The binder covered a largely helical face of its target, a helix-turn-helix transcriptional regulator from Lactobacillales, where a strip of aliphatic and aromatic side chains was bordered by acidic and basic ones. Regulators of this family typically bind DNA. All structures here were modelled, and every effect on binding was predicted from those modelled interfaces, not measured.

Target sequence: MTDNTLISRIINLRESKDWSQAELGRRLGVEKSVMNKIENGTRKVSTDELAKLSKIFNVSSDYLLNGDDGYKREWDNSFEEVNDKLRVVAAHIDDDATEEDLEDILRYIEYRKNNPLKKKK

Starting binder sequence: SLKEEKKRLIEELKNKMLTFADKLEELLKEVRKDPYSKKKKKKALDALNSFGEDIPEEIKKIIEVQKKLQ

The predicted pose of the binder on its target:
Amino acid sequence: MTDNTLISRIINLRESKDWSQAELGRRLGVEKSVMNKIENGTRKVSTDELAKLSKIFNVSSDYLLNGDDGYKREWDNSFEEVNDKLRVVAAHIDDDATEEDLEDILRYIEYRKNNPLKKKK
Amino acid sequence: SLKEEKKRLIEELKNKMLTFADKLEELLKEVRKDPYSKKKKKKALDALNSFGEDIPEEIKKIIEVQKKLQ
């Protein structure tokens, strides 16, 4: 039985690098056709291949198997911060909002438009 | 009246912000399932961009009404 979550993460990591199946296959030490079968789910990823993929993509084997990675948390924290701010602002806007309150909200939104989700170095 | 118009516009703004917050939360749930997906992240960024274009115009309308009130 093929682990669709593992395969999905491999595909997403390859695409995040703009690599072809042939390019990943070369780095993994397998032919393009073997890489295609891995991504189709018709060939299992060996333990040795999992270790190589971890090194190639600079992610933990735990992430590949289980999906837990610090990169995910950093990106999620940025979006959660925006979402939490929106809910707080919405809860506190009412008929007595001042012009300054409204301009503060406008400045925040325009800041996020120009810096939608800055990636950390 | 201007006070009634301000009240209506504020309610519309609140509803749009809460609707977007719900949409963003759903997009974040999808990204959490697959955190390296460019497609799911792009969906979330596109939604934030659309929010960043629509909401400022609503706020500017309220500011204009507030200026006329005082």
């Amino acid at each position: 039985m093929t682990d669709n979550t593992l395969i999905s993460r491999i595909i997403n990591l390859r695409e995040s690098k703009d690599w072809s199946q042939a390019e990943l296959g070369r780095r993994l030490g397998v032919e393009k056709s073997v890489m295609n079968k891995i991504e189709n789910g018709t060939r299992k990823v060996s333990t040795d291949e999992l270790a190589k993929l971890s090194k190639i993509f600079n992610v933990s084997s735990d992430y590949l198997l289980n999906g837990d990675d610090g990169y995910k948390r950093e990106w999620d924290n940025s979006f959660e911060e925006v979402n939490d701010k929106l809910r707080v602002v919405a809860a506190h806007i009412d008929d007595d909002a001042t012009e300054e309150d409204l301009e503060d909200i406008l400045r925040y939104i325009e800041y996020r438009k120009n810096n939608p989700l800055k990636k950390k170095k | 009246s201007l006070k009634e118009e301000k009240k209506r516009l504020i309610e519309e703004l609140k509803n749009k912000m809460l609707t977007f917050a719900d949409k963003l939360e759903e997009l974040l749930k999808e990204v959490r399932k697959d955190p390296y997906s460019k497609k799911k992240k792009k969906k979330a960024l596109d939604a934030l961009n659309s929010f960043g274009e629509d909401i400022p115009e609503e706020i500017k309308k309220i500011i204009e009404v507030q200026k006329k009130l005082q």

The binder was a 70-residue minibinder of two helices joined by a short loop. In the starting model, helix 1 placed binder L13 on target I93 and binder L24 among target F79, V82 and N83, while binder D22 and E25 formed salt bridges with target R87. In the loop, binder Y36 sat among target L13, V59, Y63 and Y71. Helix 2 ran along target L102, I105, L106 and I109, with binder I59 near the middle of that strip. Each candidate was compared with the parent sequence, meaning the best design so far, which at first was the starting binder.

The first candidate carried A44S, on helix 2. For this variant, binding to the target probably persisted unchanged. A44 had rested on target F79, and S44 touched both F79 and W75. The two side chains are similarly small, which may be why little changed. The edit was not carried forward.

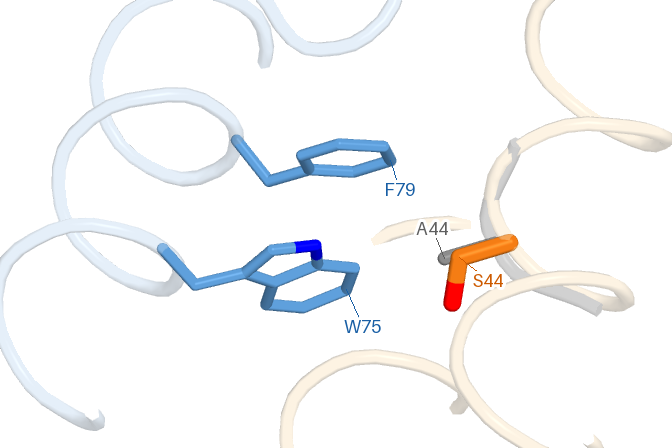
Close-up of A44S with target W75 and F79; the old side chain is gray, the new one orange and the target's residues blue. Here and below, any dashes link polar atoms that lie close in one sampled model; the text counts only contacts that most of the models share.

The next candidate carried K67L, near the end of helix 2. Given this edit, the variant was expected to fall short of the parent sequence in binding the target. K67 had lain against target E99, but the model gave no dependable placement for L67. Leucine lacks the positive charge that suited acidic E99, a possible reason for the loss. K67 was kept.

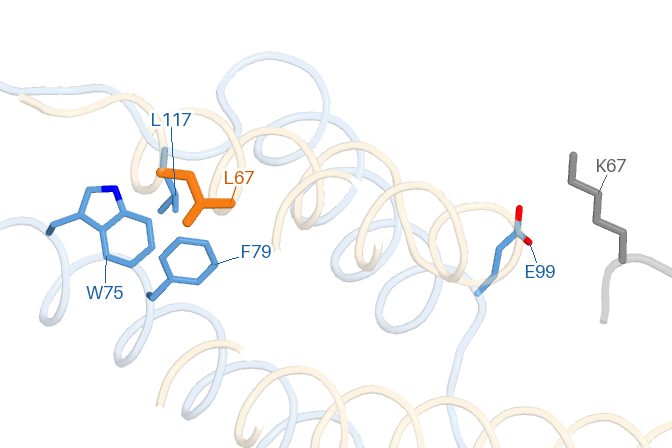
Close-up of K67L, laid onto the earlier design's pose, with target W75, F79, E99 and L117.

R32E reversed a charge near the end of helix 1. In this candidate, recognition of the target was predicted to be intact. R32 had formed salt bridges with target D76 and E80 while lying against K72. E32 instead formed a salt bridge with K72, although it also sat near the like charge of D76. The new bridge may have offset those lost. The parent sequence retained R32.

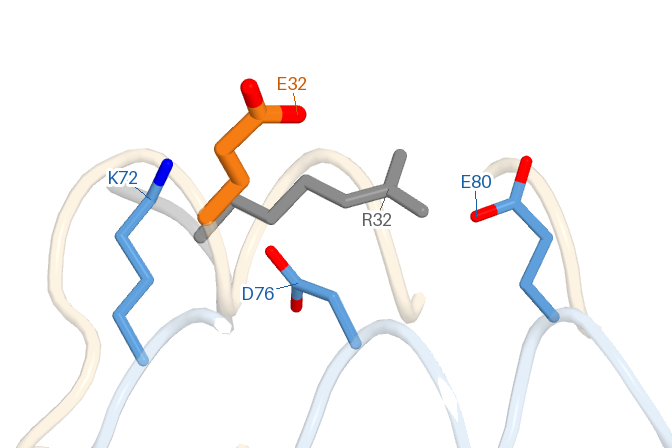
Close-up of R32E with target K72, D76 and E80.

Another candidate combined K7Y and L24Y on helix 1 with K60V and I63F on helix 2. After K7Y/L24Y/K60V/I63F, the binder was predicted to show a loss in affinity relative to the parent sequence. K7 had met target D95, L24 had met F79, V82 and N83, K60 had met L106, and I63 had met L102 and E103. No new contacts could be read with confidence. The added aromatic bulk may have fitted poorly, but no single edit could be blamed. None was carried forward.

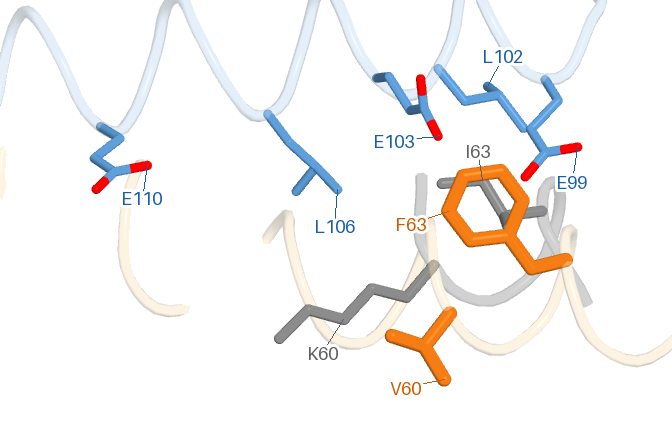
Close-up of I63F and K60V with target E99, L102, E103, L106 and E110.

I62V shortened a side chain on helix 2. When it was introduced, the modelled complex with the target was no different in predicted strength. Both I62 and V62 packed against target L102, while binder M17 lost its contact with L86 and I63 its contact with E103. Valine is only slightly smaller and equally nonpolar, which probably explains the tolerance. I62 remained in the parent sequence.

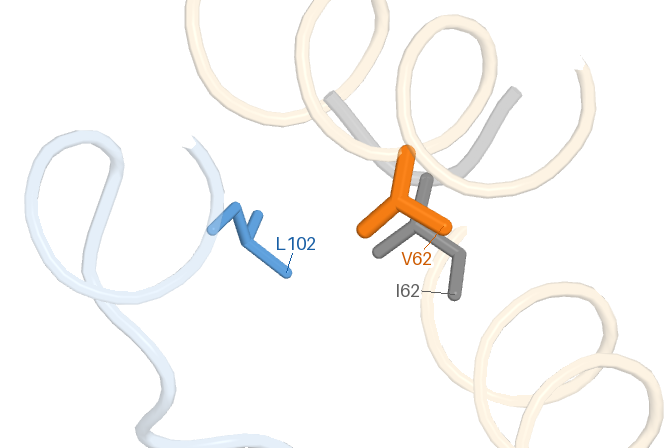
Close-up of I62V with target L102.

I59W changed the residue in the middle of the helix 2 strip. For this candidate, binding to the target probably deteriorated. I59 had nestled against target L102, I105 and L106, whereas W59 could not be placed reliably. Tryptophan is much larger than isoleucine and may have been too big for the space. The edit was dropped.

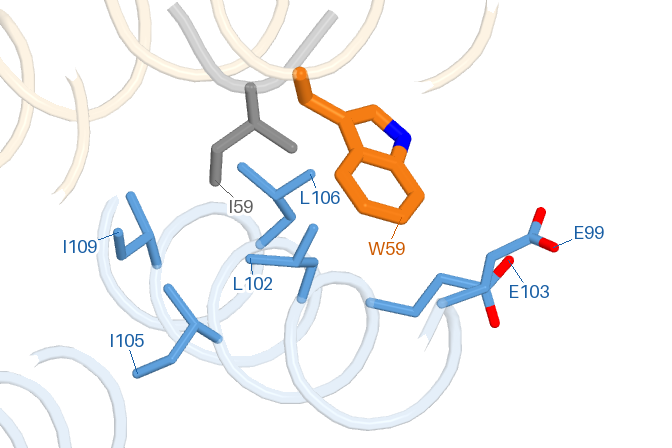
Close-up of I59W with target L102, E103, I105, L106, I109 and E99.

K42E reversed a charge on helix 2. Given this edit, the variant was expected to surpass the parent sequence in binding the target. Neither K42 nor E42 had a steady target contact. Elsewhere, binder A21 gained contact with target L86 and I63 with E99, while P56 lost L106. These small shifts did not clearly explain the gain. The edit was carried forward, so the parent sequence now held E42.

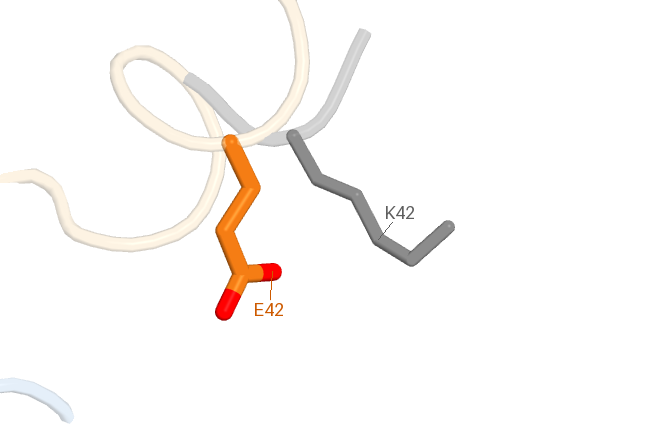
Close-up of K42E; no target residue is close enough to be drawn.

One candidate changed the loop and the nearby start of helix 2 with D34E/P35A/Y36F/K41A. In it, recognition of the target was predicted to be poorer. D34 had made only marginal contact with target R9, N12 and Y63. P35 had rested on Y71, Y36 among L13, V59, Y63 and Y71, and K41 on W75. The new contacts were unresolved. Shorter side chains at 35 and 41 may have covered less of the target, but the four effects could not be separated. The parent sequence was unchanged.

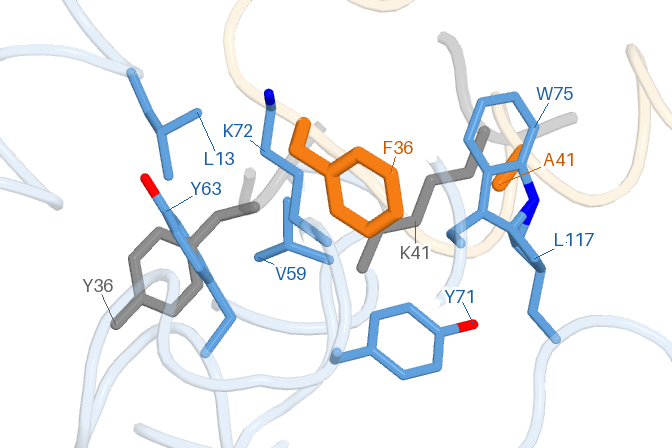
Close-up of Y36F and K41A with target L13, V59, Y63, Y71, K72, W75 and L117.

K7R/L13R/D22S/K38N altered three positions on helix 1 and one on helix 2. After these edits, the binder was predicted to show a large loss in affinity relative to the parent sequence. K7 had touched target D95 and L13 had touched I93, while D22 and K38 had formed salt bridges with R87 and D18. The variant's own interface could not be trusted. Removing two charges with opposite partners may have contributed, though the individual shares were unknown. All four edits were set aside.

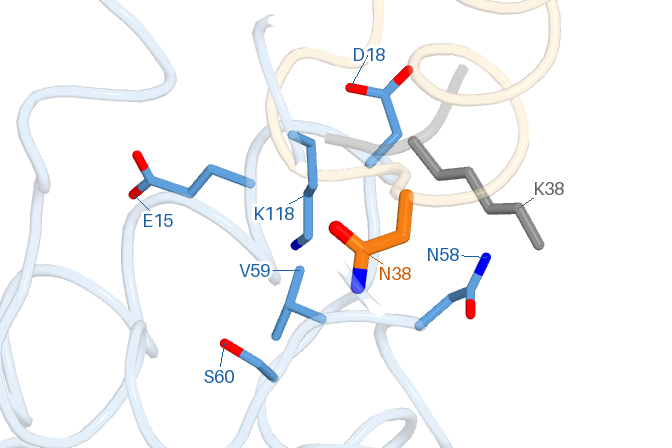
Close-up of K38N with target E15, D18, N58, V59, S60 and K118.

K7A/I10V/A21M/K60S combined three edits on helix 1 with one on helix 2. When they were introduced, the complex with the target was predicted to be far weaker. K7 had met target D95, I10 had met I93 and D94, and K60 had met L106. A21 had packed against L86 and R87, with its backbone hydrogen-bonded to R87. No replacement contact was resolved. Methionine is much larger than alanine and may have crowded position 21, but the edits were not tested apart. The parent sequence stood.

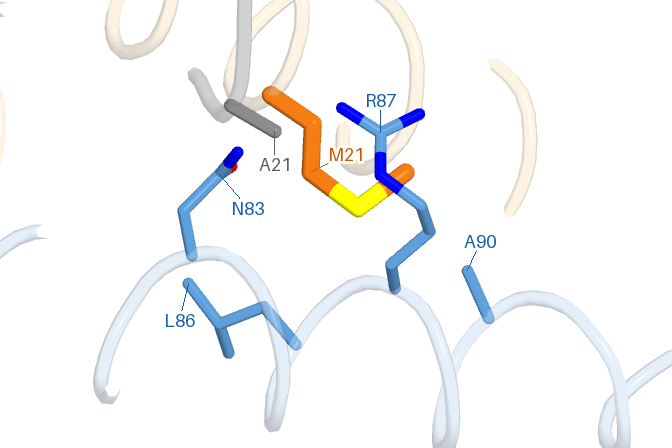
Close-up of A21M with target N83, L86, R87 and A90.

K14L/M17I/F20W/L24F changed four helix 1 residues facing the target. For this candidate, binding to the target probably deteriorated sharply. The K14 side chain had hydrogen-bonded to the backbone of target I93. M17 had packed on L86 and V89, F20 on L86, and L24 on F79 and N83. The model did not settle on a credible new arrangement. Leucine cannot replace the hydrogen bond of K14, one possible contributor among four. None of the edits was kept.

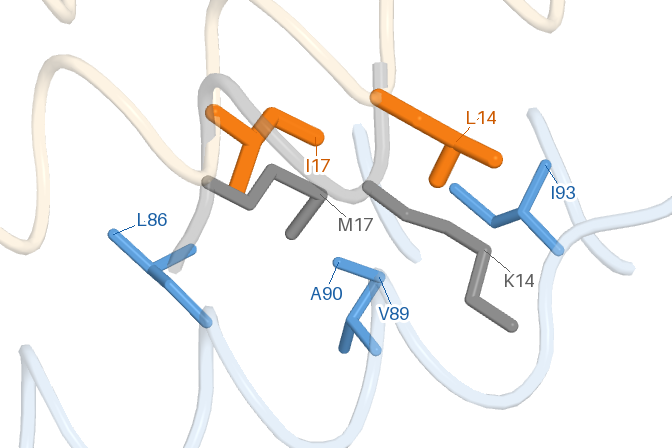
Close-up of M17I and K14L with target L86, V89, A90 and I93.

M17I was then made alone. Given this edit, the variant was expected to equal the parent sequence in binding the target. M17 had packed on target L86 and V89, and I17 packed on L86 and A90. Binder L45, N49 and P56 gained contacts with K119, P116 and E110, while A21 lost L86 and Y36 lost V59. Both side chains are nonpolar, which fits this greasy patch. M17 stayed in the parent sequence.

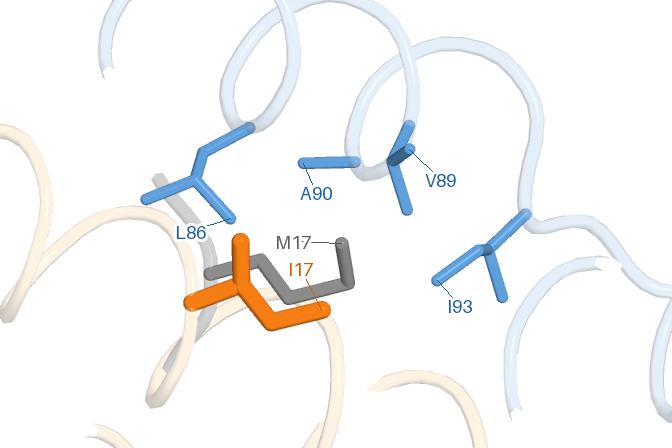
Close-up of M17I with target L86, V89, A90 and I93.

G52L added a side chain on helix 2. In this candidate, recognition of the target was predicted to be far better. G52 had come only marginally near target I109 and K113, whereas L52 packed against I109, R112 and K113. Binder E53 also gained a salt bridge with K113, L28 gained W75, and the backbone of A21 gained a hydrogen bond to N83. A21, Y36 and F51 lost contacts with L86, V59 and I109. The nonpolar bulk that glycine lacks probably accounted for much of the gain. The parent sequence now held E42 and L52.

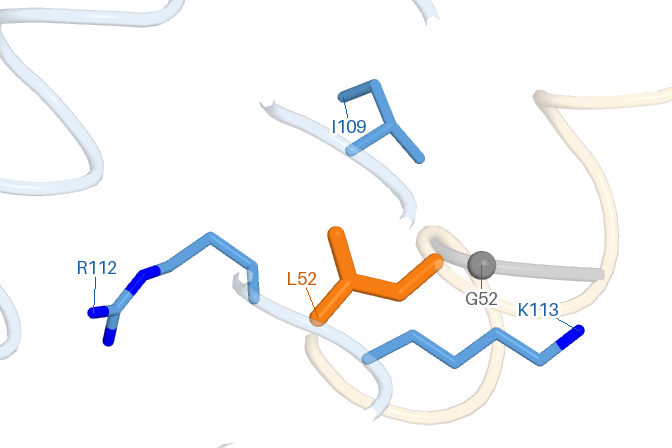
Close-up of G52L with target I109, R112 and K113.

L18A shortened a side chain on helix 1. After this edit, the binder was predicted to show a large loss in affinity relative to the parent sequence. L18 had packed against target A90, and A18 kept no steady contact. The backbone hydrogen bond from A21 to N83 and the hydrogen bond from Q70 to E99 also disappeared, despite new contacts from P35 to Y63 and I59 to L102. Lost nonpolar bulk was the likeliest cause. L18 was retained.

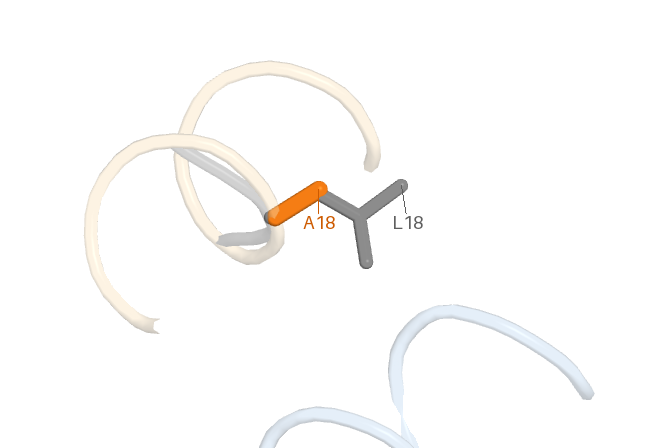
Close-up of L18A, with the old binder laid onto the new pose; no target residue is close enough to be drawn.

K23E reversed a charge on helix 1. When it was introduced, the modelled complex with the target was no different in predicted strength. Neither K23 nor E23 touched the target steadily, although P35 gained Y71 and S37 gained N12. With no close partner, the charge at 23 probably mattered little. The edit was not adopted.

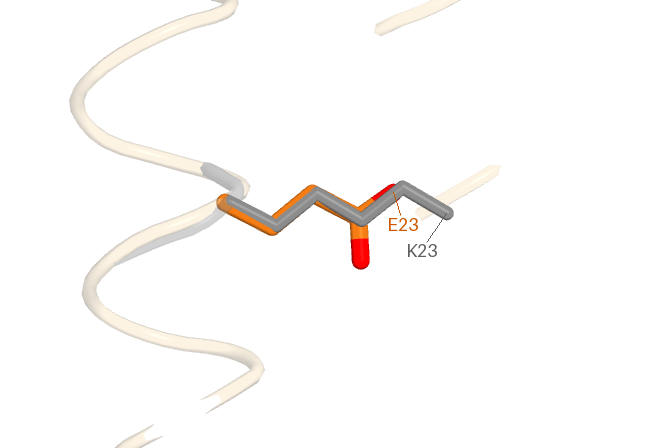
Close-up of K23E, with the old binder laid onto the new pose; no target residue is close enough to be drawn.

I55S placed a small polar residue on helix 2. For this candidate, binding to the target probably persisted unchanged. I55 had packed on target I109, which S55 only grazed. Y36 gained V59 and Y71, while the A21 backbone lost its hydrogen bond to N83 and A44 lost W75. Binder L52 and P56 still covered I109, which may have softened the change. I55 was kept.

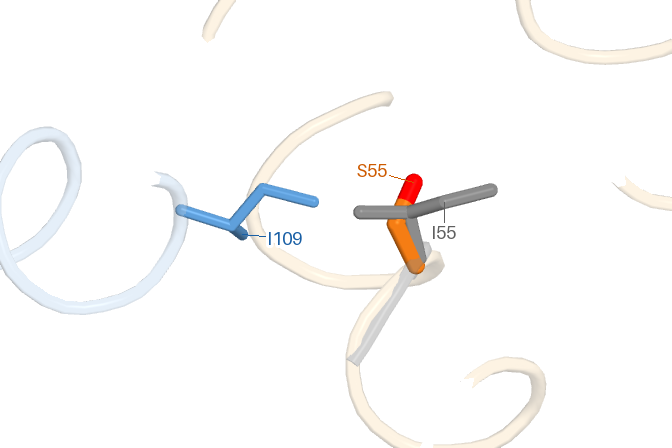
Close-up of I55S, with the old binder laid onto the new pose, and target I109.

I10L/M17I/K41Q/A44L paired two helix 1 edits with two on helix 2. Given these edits, the variant was expected to surpass the parent sequence in binding the target. At position 10, contact moved from target I93 and D94 to I93, D95 and A97. At 17, it moved from L86 and V89 to L86 and A90. Q41 kept W75 and added K120, and L44 kept W75 and added F79. There were losses too: the A21 backbone hydrogen bond to N83, L24 on F79 and L28 on W75. Broader nonpolar cover from L44 may have helped, but the gain belonged to the set. All four edits entered the parent sequence.

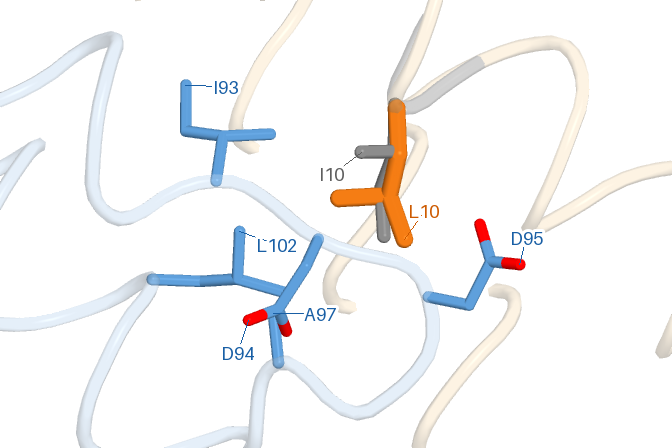
Close-up of I10L, with the old binder laid onto the new pose, and target I93, D94, D95, A97 and L102.

L24K/S37N/I59L/Q66E spanned both helices and the loop. In this candidate, recognition of the target was predicted to be far poorer. L24 had touched target N83, S37 had touched N12, I59 had packed on L102, I105 and L106, and Q66 had lain on E99. Where the new side chains settled remained unclear. Q66E put a negative charge near acidic E99, a plausible but unisolated cause. The edits were rejected.

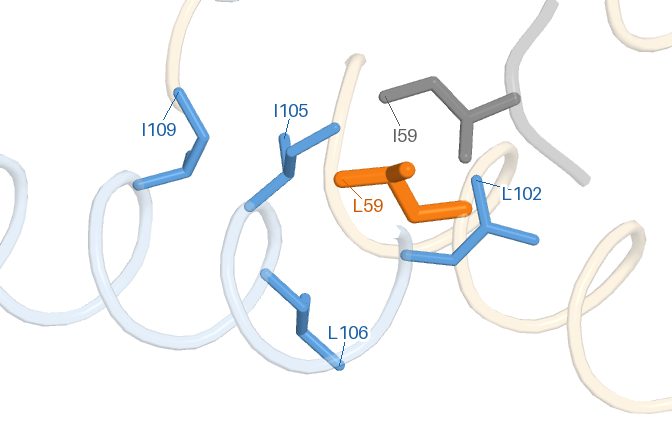
Close-up of I59L with target L102, I105, L106 and I109.

The overall best was therefore the I10L/M17I/K41Q/A44L candidate, which also carried K42E and G52L. It was predicted to bind far better than the starting design. In its model, E42 formed a salt bridge with target K119, a contact absent when K42E was first made.

Final binder sequence: SLKEEKKRLLEELKNKILTFADKLEELLKEVRKDPYSKKKQEKLLDALNSFLEDIPEEIKKIIEVQKKLQ

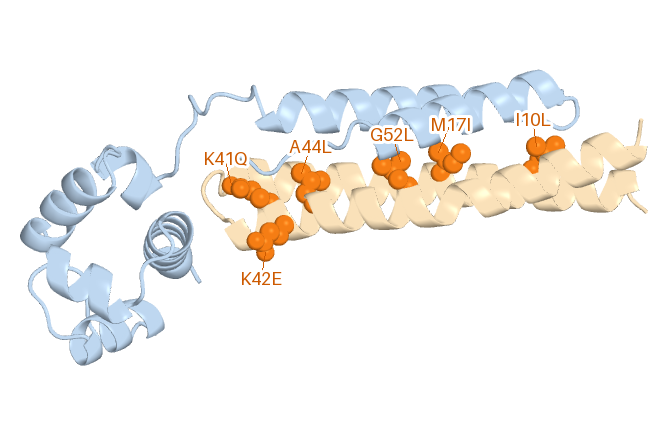
The whole final complex, with the target pale blue, the binder pale orange and the side chains that differ from the start shown as orange spheres.

Taken together, the predictions favored a binder that laid nonpolar side chains along the target's helical strip and kept suitable charges at its edges. Leucine at 52, over I109, R112 and K113, had the clearest support, followed by leucine at 18, beside A90, where alanine was costly. Position 59 favored isoleucine over tryptophan against L102, I105 and L106; leucine there was tried only within a losing set. Methionine or isoleucine served at 17, and isoleucine or valine at 62. Position 55 tolerated even serine. Leucines at 10 and 44 belonged to a winning set, so their separate value remained open.

Among charged positions, lysine suited 67, beside E99, and glutamate was favored at 42, while either charge was tolerated at 23 and 32. D22 and E25 were sensible to keep opposite R87, though neither was tested alone. Every replacement at 7 and 24 fell within a losing set, which advised caution without proving either residue essential. The predictions advised against trimming L18, forcing tryptophan into position 59, or changing several contact residues at once without testing them separately.